# Side-chain changes in a minibinder against a bacterial protein

The site on this target, a bacterial protein annotated as "RNA signal recognition particle 4.5S RNA", mixes oily side chains with charged ones. A binder must cover the former without leaving the latter cut off from both water and polar partners.

Target: MPKYVDGFVLPVPKKNLAAYFKMAKAASKVWRDHGALEYRECVGEDMKVKFGTPFPKQMNCKPSETVVFSWIVYKSRAHRDQVNAKVMKDPRIAEMCDEKNMPFDAKRMLYGGFSVAVEI

Starting 70-residue minibinder: RVDLRRLLEDSELDDFDRALVRLLIRARETGSGLFFLGVGYSAFEREKADDDARAIAELRRAVEEVFEEA

In silico complex, binder last:
């Protein structure tokens, strides 16, 4: 059964990056504790590209915003669903929801699941 | 507006559904947690795609309401 990936692309206000990564670090522990194989959060760096559509353009980023690209790797589609169900019930997630406003607008997030077709 | 506290008690919901309702309650009360709600709802929709139970339909409406309110 192929490995599985949840992928995320989102605009994050630059002023909120420290708060974003603090929350992401806490979230990564929850996913890893429930068996996720990998959890990565990446800040956009080389975004002025001439071929294809740049991420900031596609995401309608303001100059005050940056793009974050993140993913979570699982053993299979079934494992991904099992891990996410456990994460959703974890009280540490409710604890994060008790914080003030999220450091990003979730409505602007791209999110989806991907089956790994090629890996070395 | 869906009454989330009543929905939490609905016998048609399982423990997974109730976890989602708790996230909705927190998001409505704090204005926070939409990321986790989005991930949780994606898992819920896969599990419940063909479930026509009244409480499940009501839960779907509640998710739409909370995202719209944000």
């Amino acid at each position: 059964m192929p490995k599985y990936v949840d992928g995320f692309v989102l605009p994050v206000p630059k002023k909120n990056l420290a708060a974003y990564f603090k929350m992401a670090k806490a979230a990564s522990k929850v996913w890893r504790d429930h068996g996720a194989l990998e959890y990565r959060e990446c800040v956009g760096e080389d975004m002025k590209v001439k071929f294809g559509t740049p991420f900031p353009k596609q995401m309608n980023c303001k100059p005050s915003e940056t793009v974050v690209f993140s993913w979570i790797v699982y053993k299979s589609r079934a494992h991904r669903d099992q891990v996410n169900a456990k994460v959703m019930k974890d009280p540490r997630i409710a604890e994060m929801c008790d914080e003030k406003n999220m450091p990003f607008d979730a409505k602007r997030m791209l999110y989806g699941g991907f089956s790994v077709a090629v890996e070395i | 507006r869906v009454d989330l506290r009543r929905l939490l008690e609905d016998s048609e919901l399982d423990d997974f559904d109730r976890a989602l309702v708790r996230l909705l309650i927190r998001a409505r009360e704090t204005g926070s947690g939409l990321f986790f709600l989005g991930v949780g709802y994606s898992a819920f929709e896969r599990e419940k795609a063909d479930d026509d139970a009244r409480a499940i339909a009501e839960l779907r409406r509640a998710v739409e309401e909370v995202f719209e309110e944000a």

All structures and binding outcomes here are computed, not measured.

## 1. F16A and V39S

This variant is predicted to associate less readily than the starting design. Both changes remove hydrophobic bulk, from helices 2 and 3 respectively, but neither design docks reliably enough to reveal a cause. The start remains the current lead.

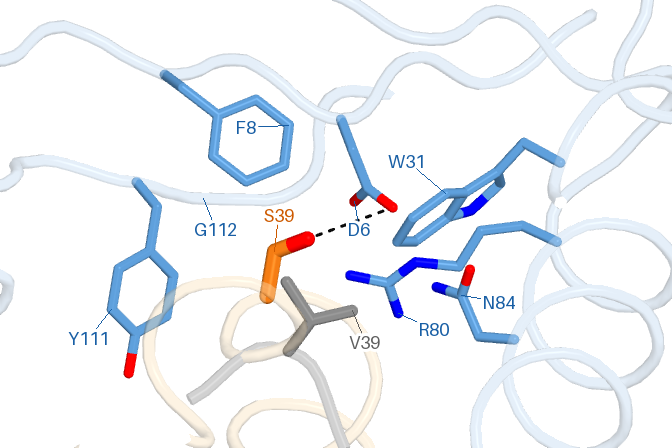
V39S near target F8, W31 and Y111, with the old side chain gray, the new orange and target residues blue. Here and below, any dashes link polar atoms that lie close in one sampled model; the description keeps to bonds found in a majority of the models.

## 2. F35V and E68W

With F35V and E68W, predicted binding suffers. Helix 3 loses an aromatic ring and helix 4 trades an acid for one. Placement stays uncertain, so contacts offer no explanation.

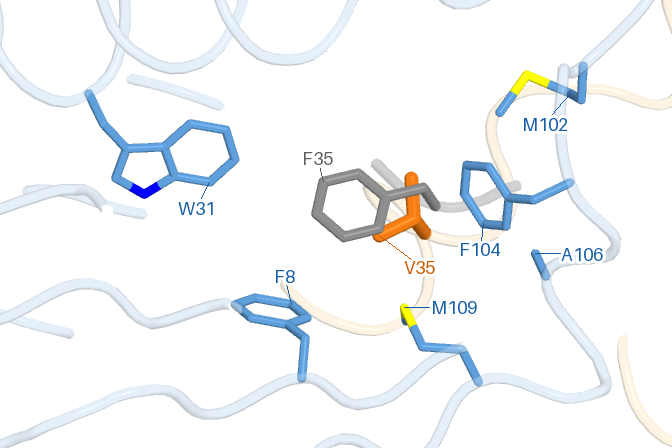
F35V near target F8, F104 and M109.

## 3. L23G and A43G

These changes impair modelled binding. Glycine may destabilize helices 2 and 3, though there is no dependable complex to inspect.

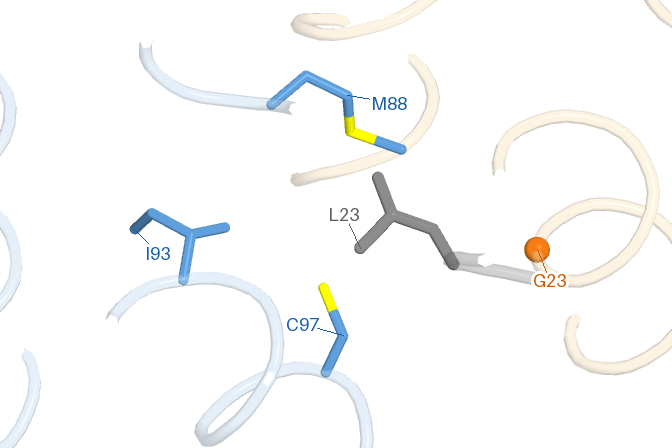
L23G near target M88, I93 and C97.

## 4. G38A and A43S

The predicted effect of G38A and A43S is strongly positive, and this variant becomes the current lead. The binder now adopts a defined position. On helix 3, its S43 hydrogen-bonds to target D81 and N84, while its A38 grazes target M109 and Y111. The hydroxyl may anchor the helix and alanine may stiffen it, but their contributions cannot be separated.

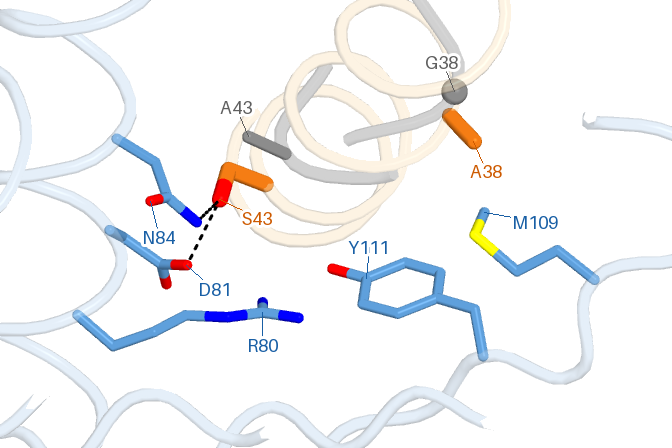
G38A and A43S near target D81, N84, M109 and Y111.

## 5. F16I and A19W

Modelled with the target, this variant is a much weaker binder. On helix 2, binder F16 rests on target A85 and M88, and binder A19 on target M88 and K89. Both replacements reach only target K89, suggesting a costly loss of hydrophobic cover over the methionine.

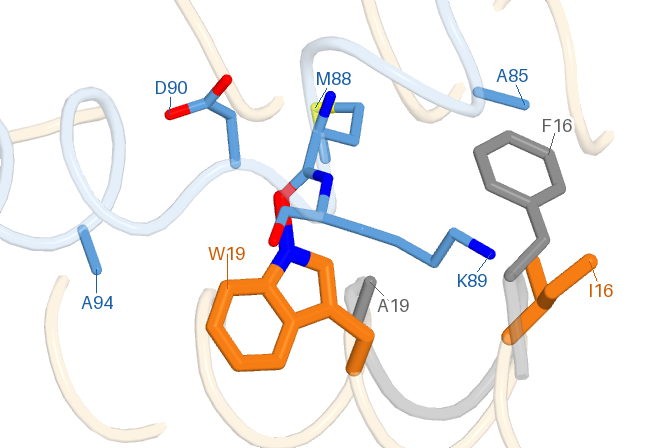
F16I and A19W near target A85, M88 and K89.

## 6. A38L and S43N

For A38L and S43N, the prediction is much worse binding, and the defined placement disappears. Leucine may crowd target M109 and Y111, or the longer asparagine may miss serine's hydrogen bonds to target D81 and N84.

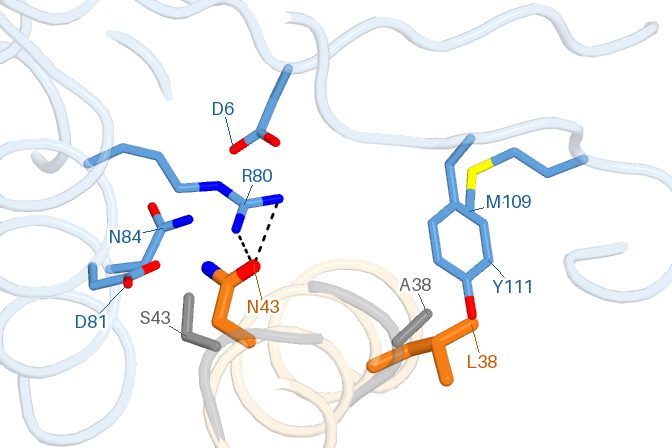
A38L and S43N near target D81, N84, M109 and Y111.

## 7. F36M

The F36M variant is expected to associate far less readily than the current lead. Binder F36, on helix 3, nestles against target W31, I93, M96 and C97. Methionine exchanges target M96 for M88, while binder T30 loses its hold on target C97 and K100. A flexible chain probably fills this hydrophobic pocket less well than a rigid phenyl ring.

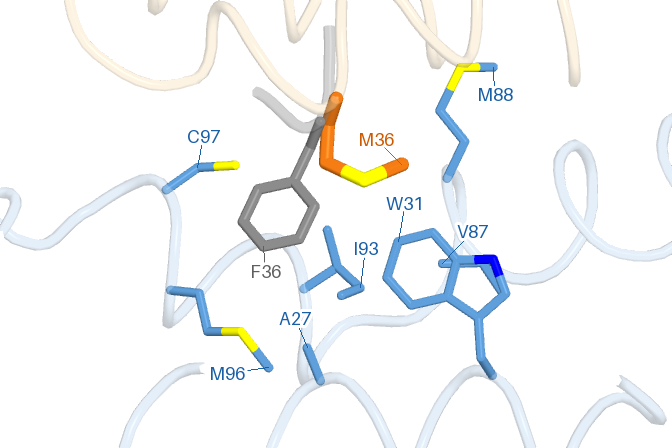
F36M near target W31, M88, I93, M96 and C97.

## 8. S42D and S43R

With S42D and S43R, computed binding suffers badly, and docking becomes unreliable. In the current lead, these helix 3 serines hydrogen-bond to target R80, D81 and N84. The new charges look complementary, but the geometry may call for small hydroxyl groups.

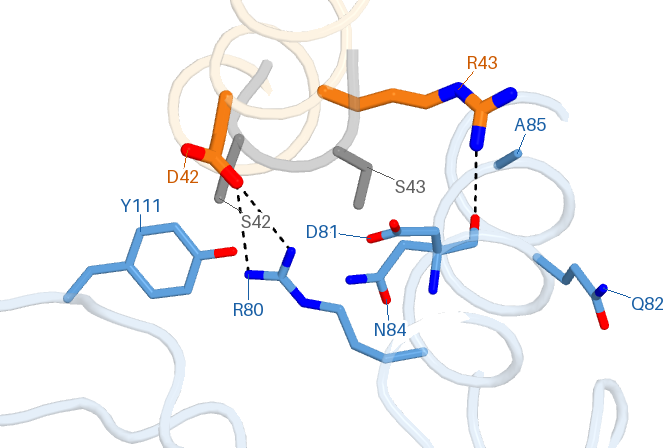
S42D and S43R near target R80, D81 and N84.

## 9. G33F

G33F impairs predicted binding. The loop glycine only brushes target C97 and M102, whereas phenylalanine presses against both. However, binder T30 and S32 lose hydrogen bonds to the target backbone at C97 and E99. The added packing may come at the expense of a loop shape that glycine permits.

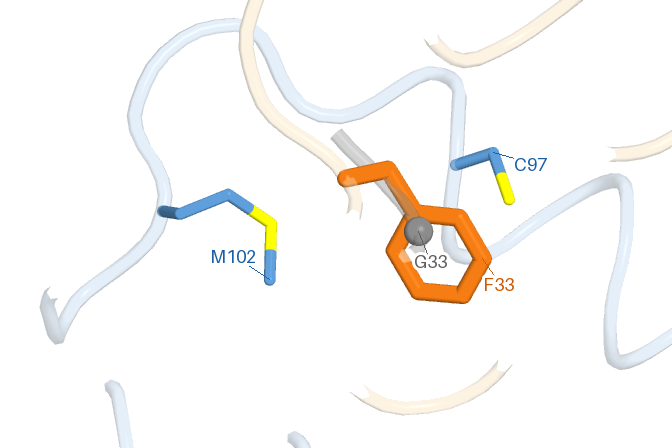
G33F near target C97 and M102.

## 10. F35Y and R46N

The modelled effect of F35Y and R46N is strongly negative, leaving no trustworthy complex. On helix 3, binder F35 lies against target F8, F104 and M109, where an added hydroxyl could be costly to bury. Binder R46 leans on target R77 despite their like charges, so shortening it may also matter.

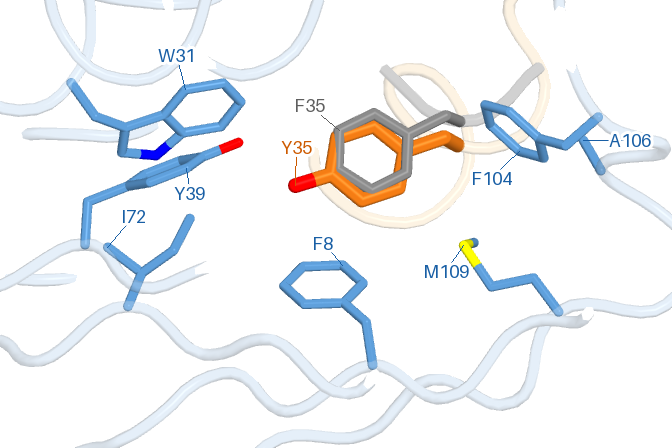
F35Y near target F8, F104 and M109.

## 11. F36W and V39Y

This variant is modelled as a far weaker binder, without a settled position. Binder F36 already occupies the pocket by target W31, and binder V39 meets target F8 and Y111. Enlarging both plausibly overfills the space beneath helix 3.

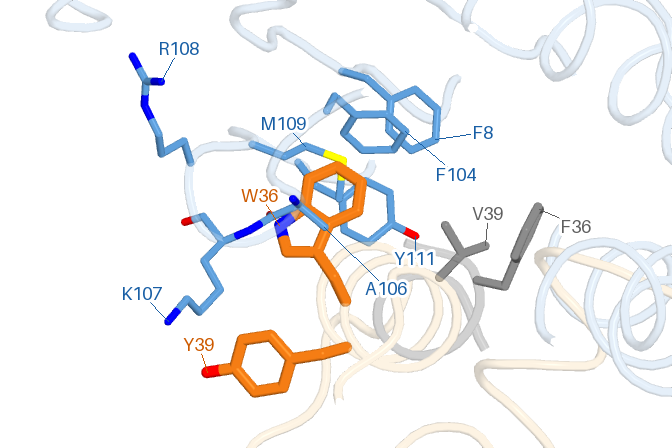
F36W and V39Y, laid onto the earlier design's pose, with target F8, F104, M109 and Y111.

## 12. T30I and F36Y

For T30I and F36Y, much worse binding is expected, and placement is uncertain. On helix 2, isoleucine lacks the hydroxyl of binder T30, a residue that hydrogen-bonds to the target's C97 backbone. Tyrosine brings a polar group to the oily pocket around target I93. Either could be responsible.

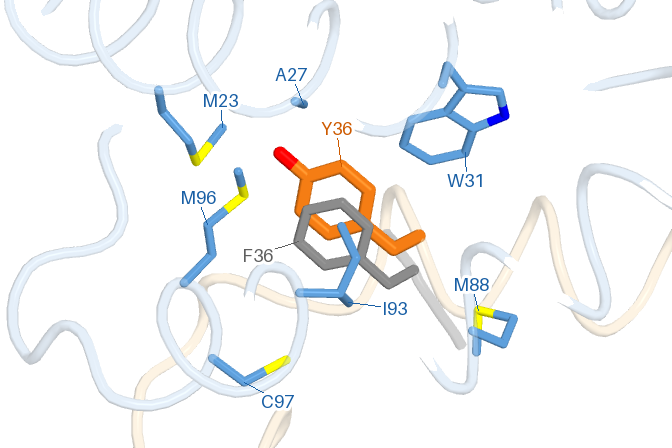
F36Y near target W31, I93, M96 and C97.

## 13. A19L and A70S

This variant is predicted to associate much less readily, with no clear docking. Leucine may be too large where binder A19 meets target M88 and K89. The binder's terminal A70 hydrogen-bonds to target K107 through its backbone, which serine could in principle preserve.

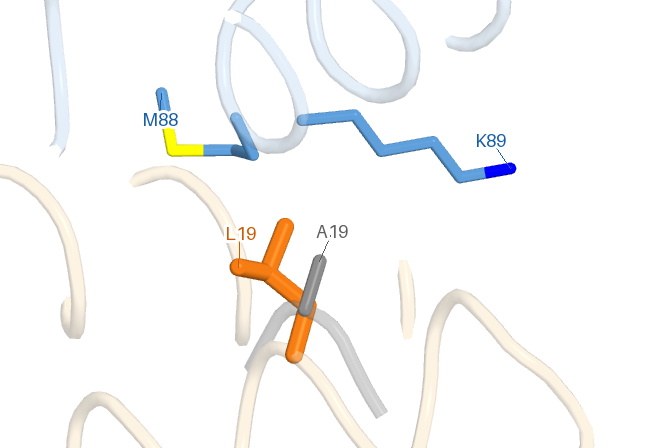
A19L near target M88 and K89.

## 14. S32A and S43A

With S32A and S43A, predicted binding falls sharply and the complex loses definition. In the current lead, loop residue S32 hydrogen-bonds to the target's E99 backbone, and binder S43 to target D81 and N84. Removing both hydroxyls probably costs interactions that orient the binder.

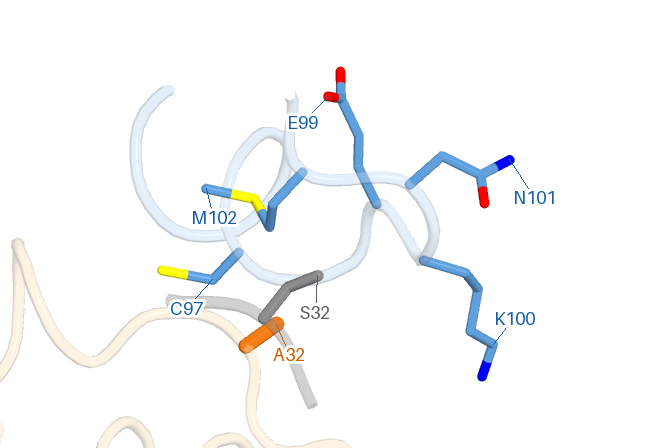
S32A near target C97, E99 and M102.

## 15. V39I and S42R

These changes weaken modelled binding. Binder I39 keeps valine's contacts with target F8 and Y111 and adds W31 and N84. Binder R42, however, replaces a hydrogen bond to target R80 with a nearby like charge, and binder S43 loses target D81. Repulsion may outweigh the extra packing.

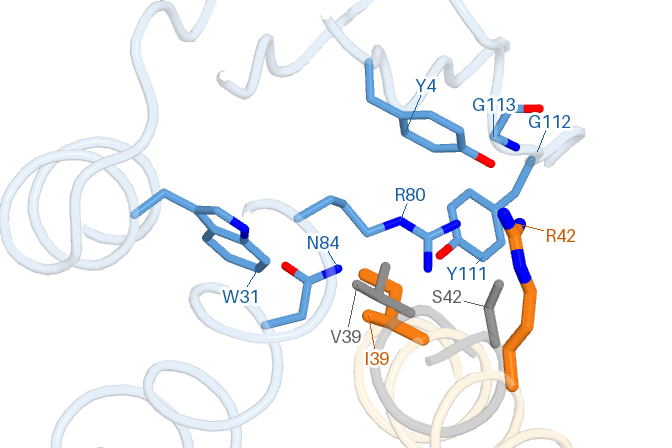
V39I and S42R near target W31, R80, N84 and Y111.

## 16. L34N and F67Y

The computed effect of L34N and F67Y is strongly negative, with no reliable placement. Binder L34 (helix 3) and F67 (helix 4) only skim target A106 and K107, so contacts explain little. More polar side chains might disturb the binder's own fold. Variant 4 remains the current lead.

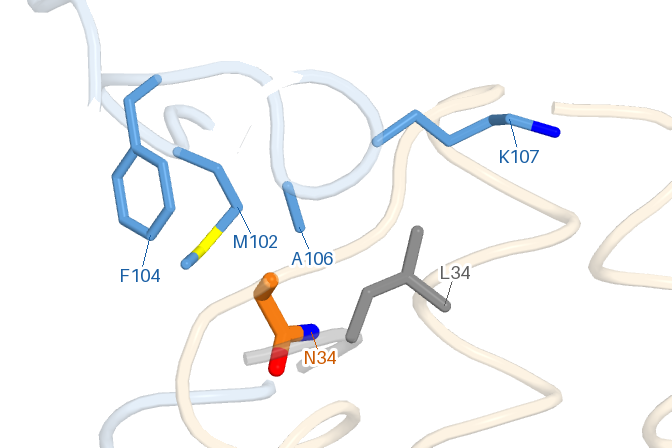
L34N near target F104, A106 and K107.

## 17. L23M and V39I

This variant is modelled as a stronger binder and becomes the current lead. On helix 2, binder M23 settles against target M88 and C97, which leucine scarcely reaches. Binder I39 extends valine's packing to target W31 and M88. Nearby, binder S32 takes over from T30 in bonding to the target's C97 backbone. Fuller hydrophobic contact probably helps, though neither change is tested alone.

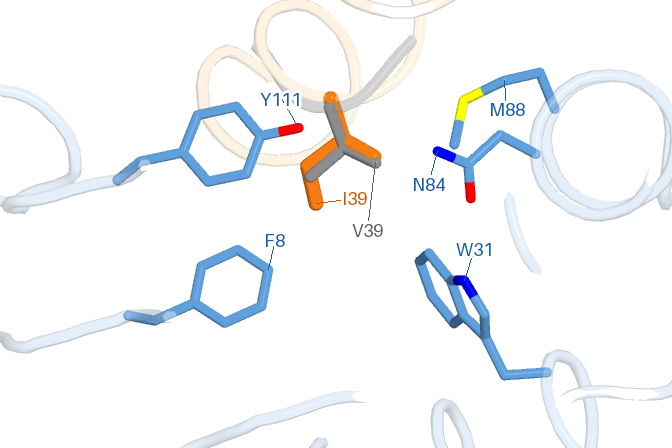
V39I near target F8, W31, M88 and Y111.

## 18. E47L

For E47L, the prediction is better binding, and the change is kept. Binder E47, on helix 3, holds a negative charge close to target D81. Leucine still lies against that aspartate, so relief of repulsion is the likely benefit. Contact with target M88 also shifts from binder M23 and I39 to F36.

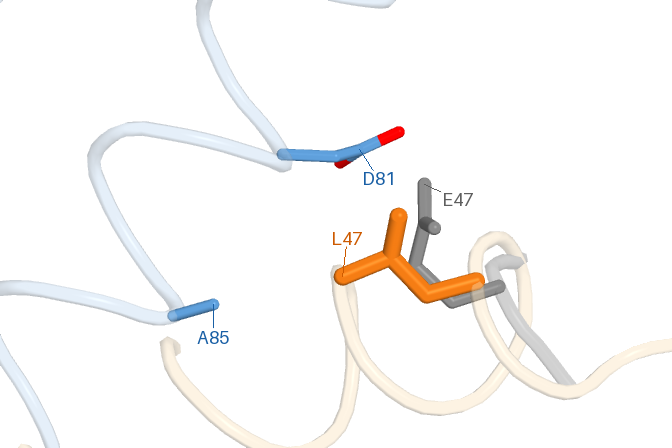
E47L near target D81 and A85.

## What the target wants from a binder

Variant 18 is the best design overall. It carries L23M, G38A, V39I, A43S and E47L, and is predicted to bind far better than the start, through a confidently modelled interface.

Final design: RVDLRRLLEDSELDDFDRALVRMLIRARETGSGLFFLAIGYSSFERLKADDDARAIAELRRAVEEVFEEA

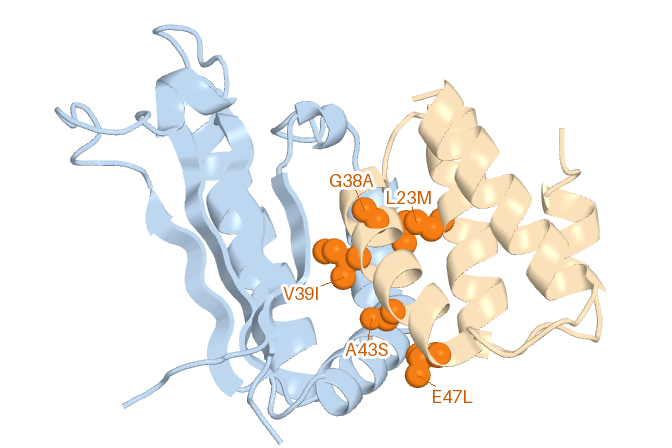
The final complex, with the target pale blue, the binder pale orange and side chains that differ from the start as orange spheres.

The predictions favor a closely fitted hydrophobic face on binder helix 3: phenylalanine at 35 against target F8, F104 and M109, phenylalanine at 36 in the pocket by target W31 and I93, and isoleucine at 39 against target F8, W31 and Y111. Further along, they favor serines at 42 and 43 for hydrogen bonds to target R80, D81 and N84, and an uncharged leucine at 47.

Helix 2 supports this face, with binder F16 and A19 over target M88 and K89, binder M23 on target C97, and a salt bridge from binder R26 to target D98. In the loop, binder S32 bonds to the target backbone.

The predictions argue against bulk at binder positions 19, 33 and 38, replacement of the central phenylalanines, and like charges from positions 42 and 47 facing target R80 and D81. The preferences at 33, 36 and 47 rest on single changes; the others are less certain because they come from paired changes or modelled contacts alone.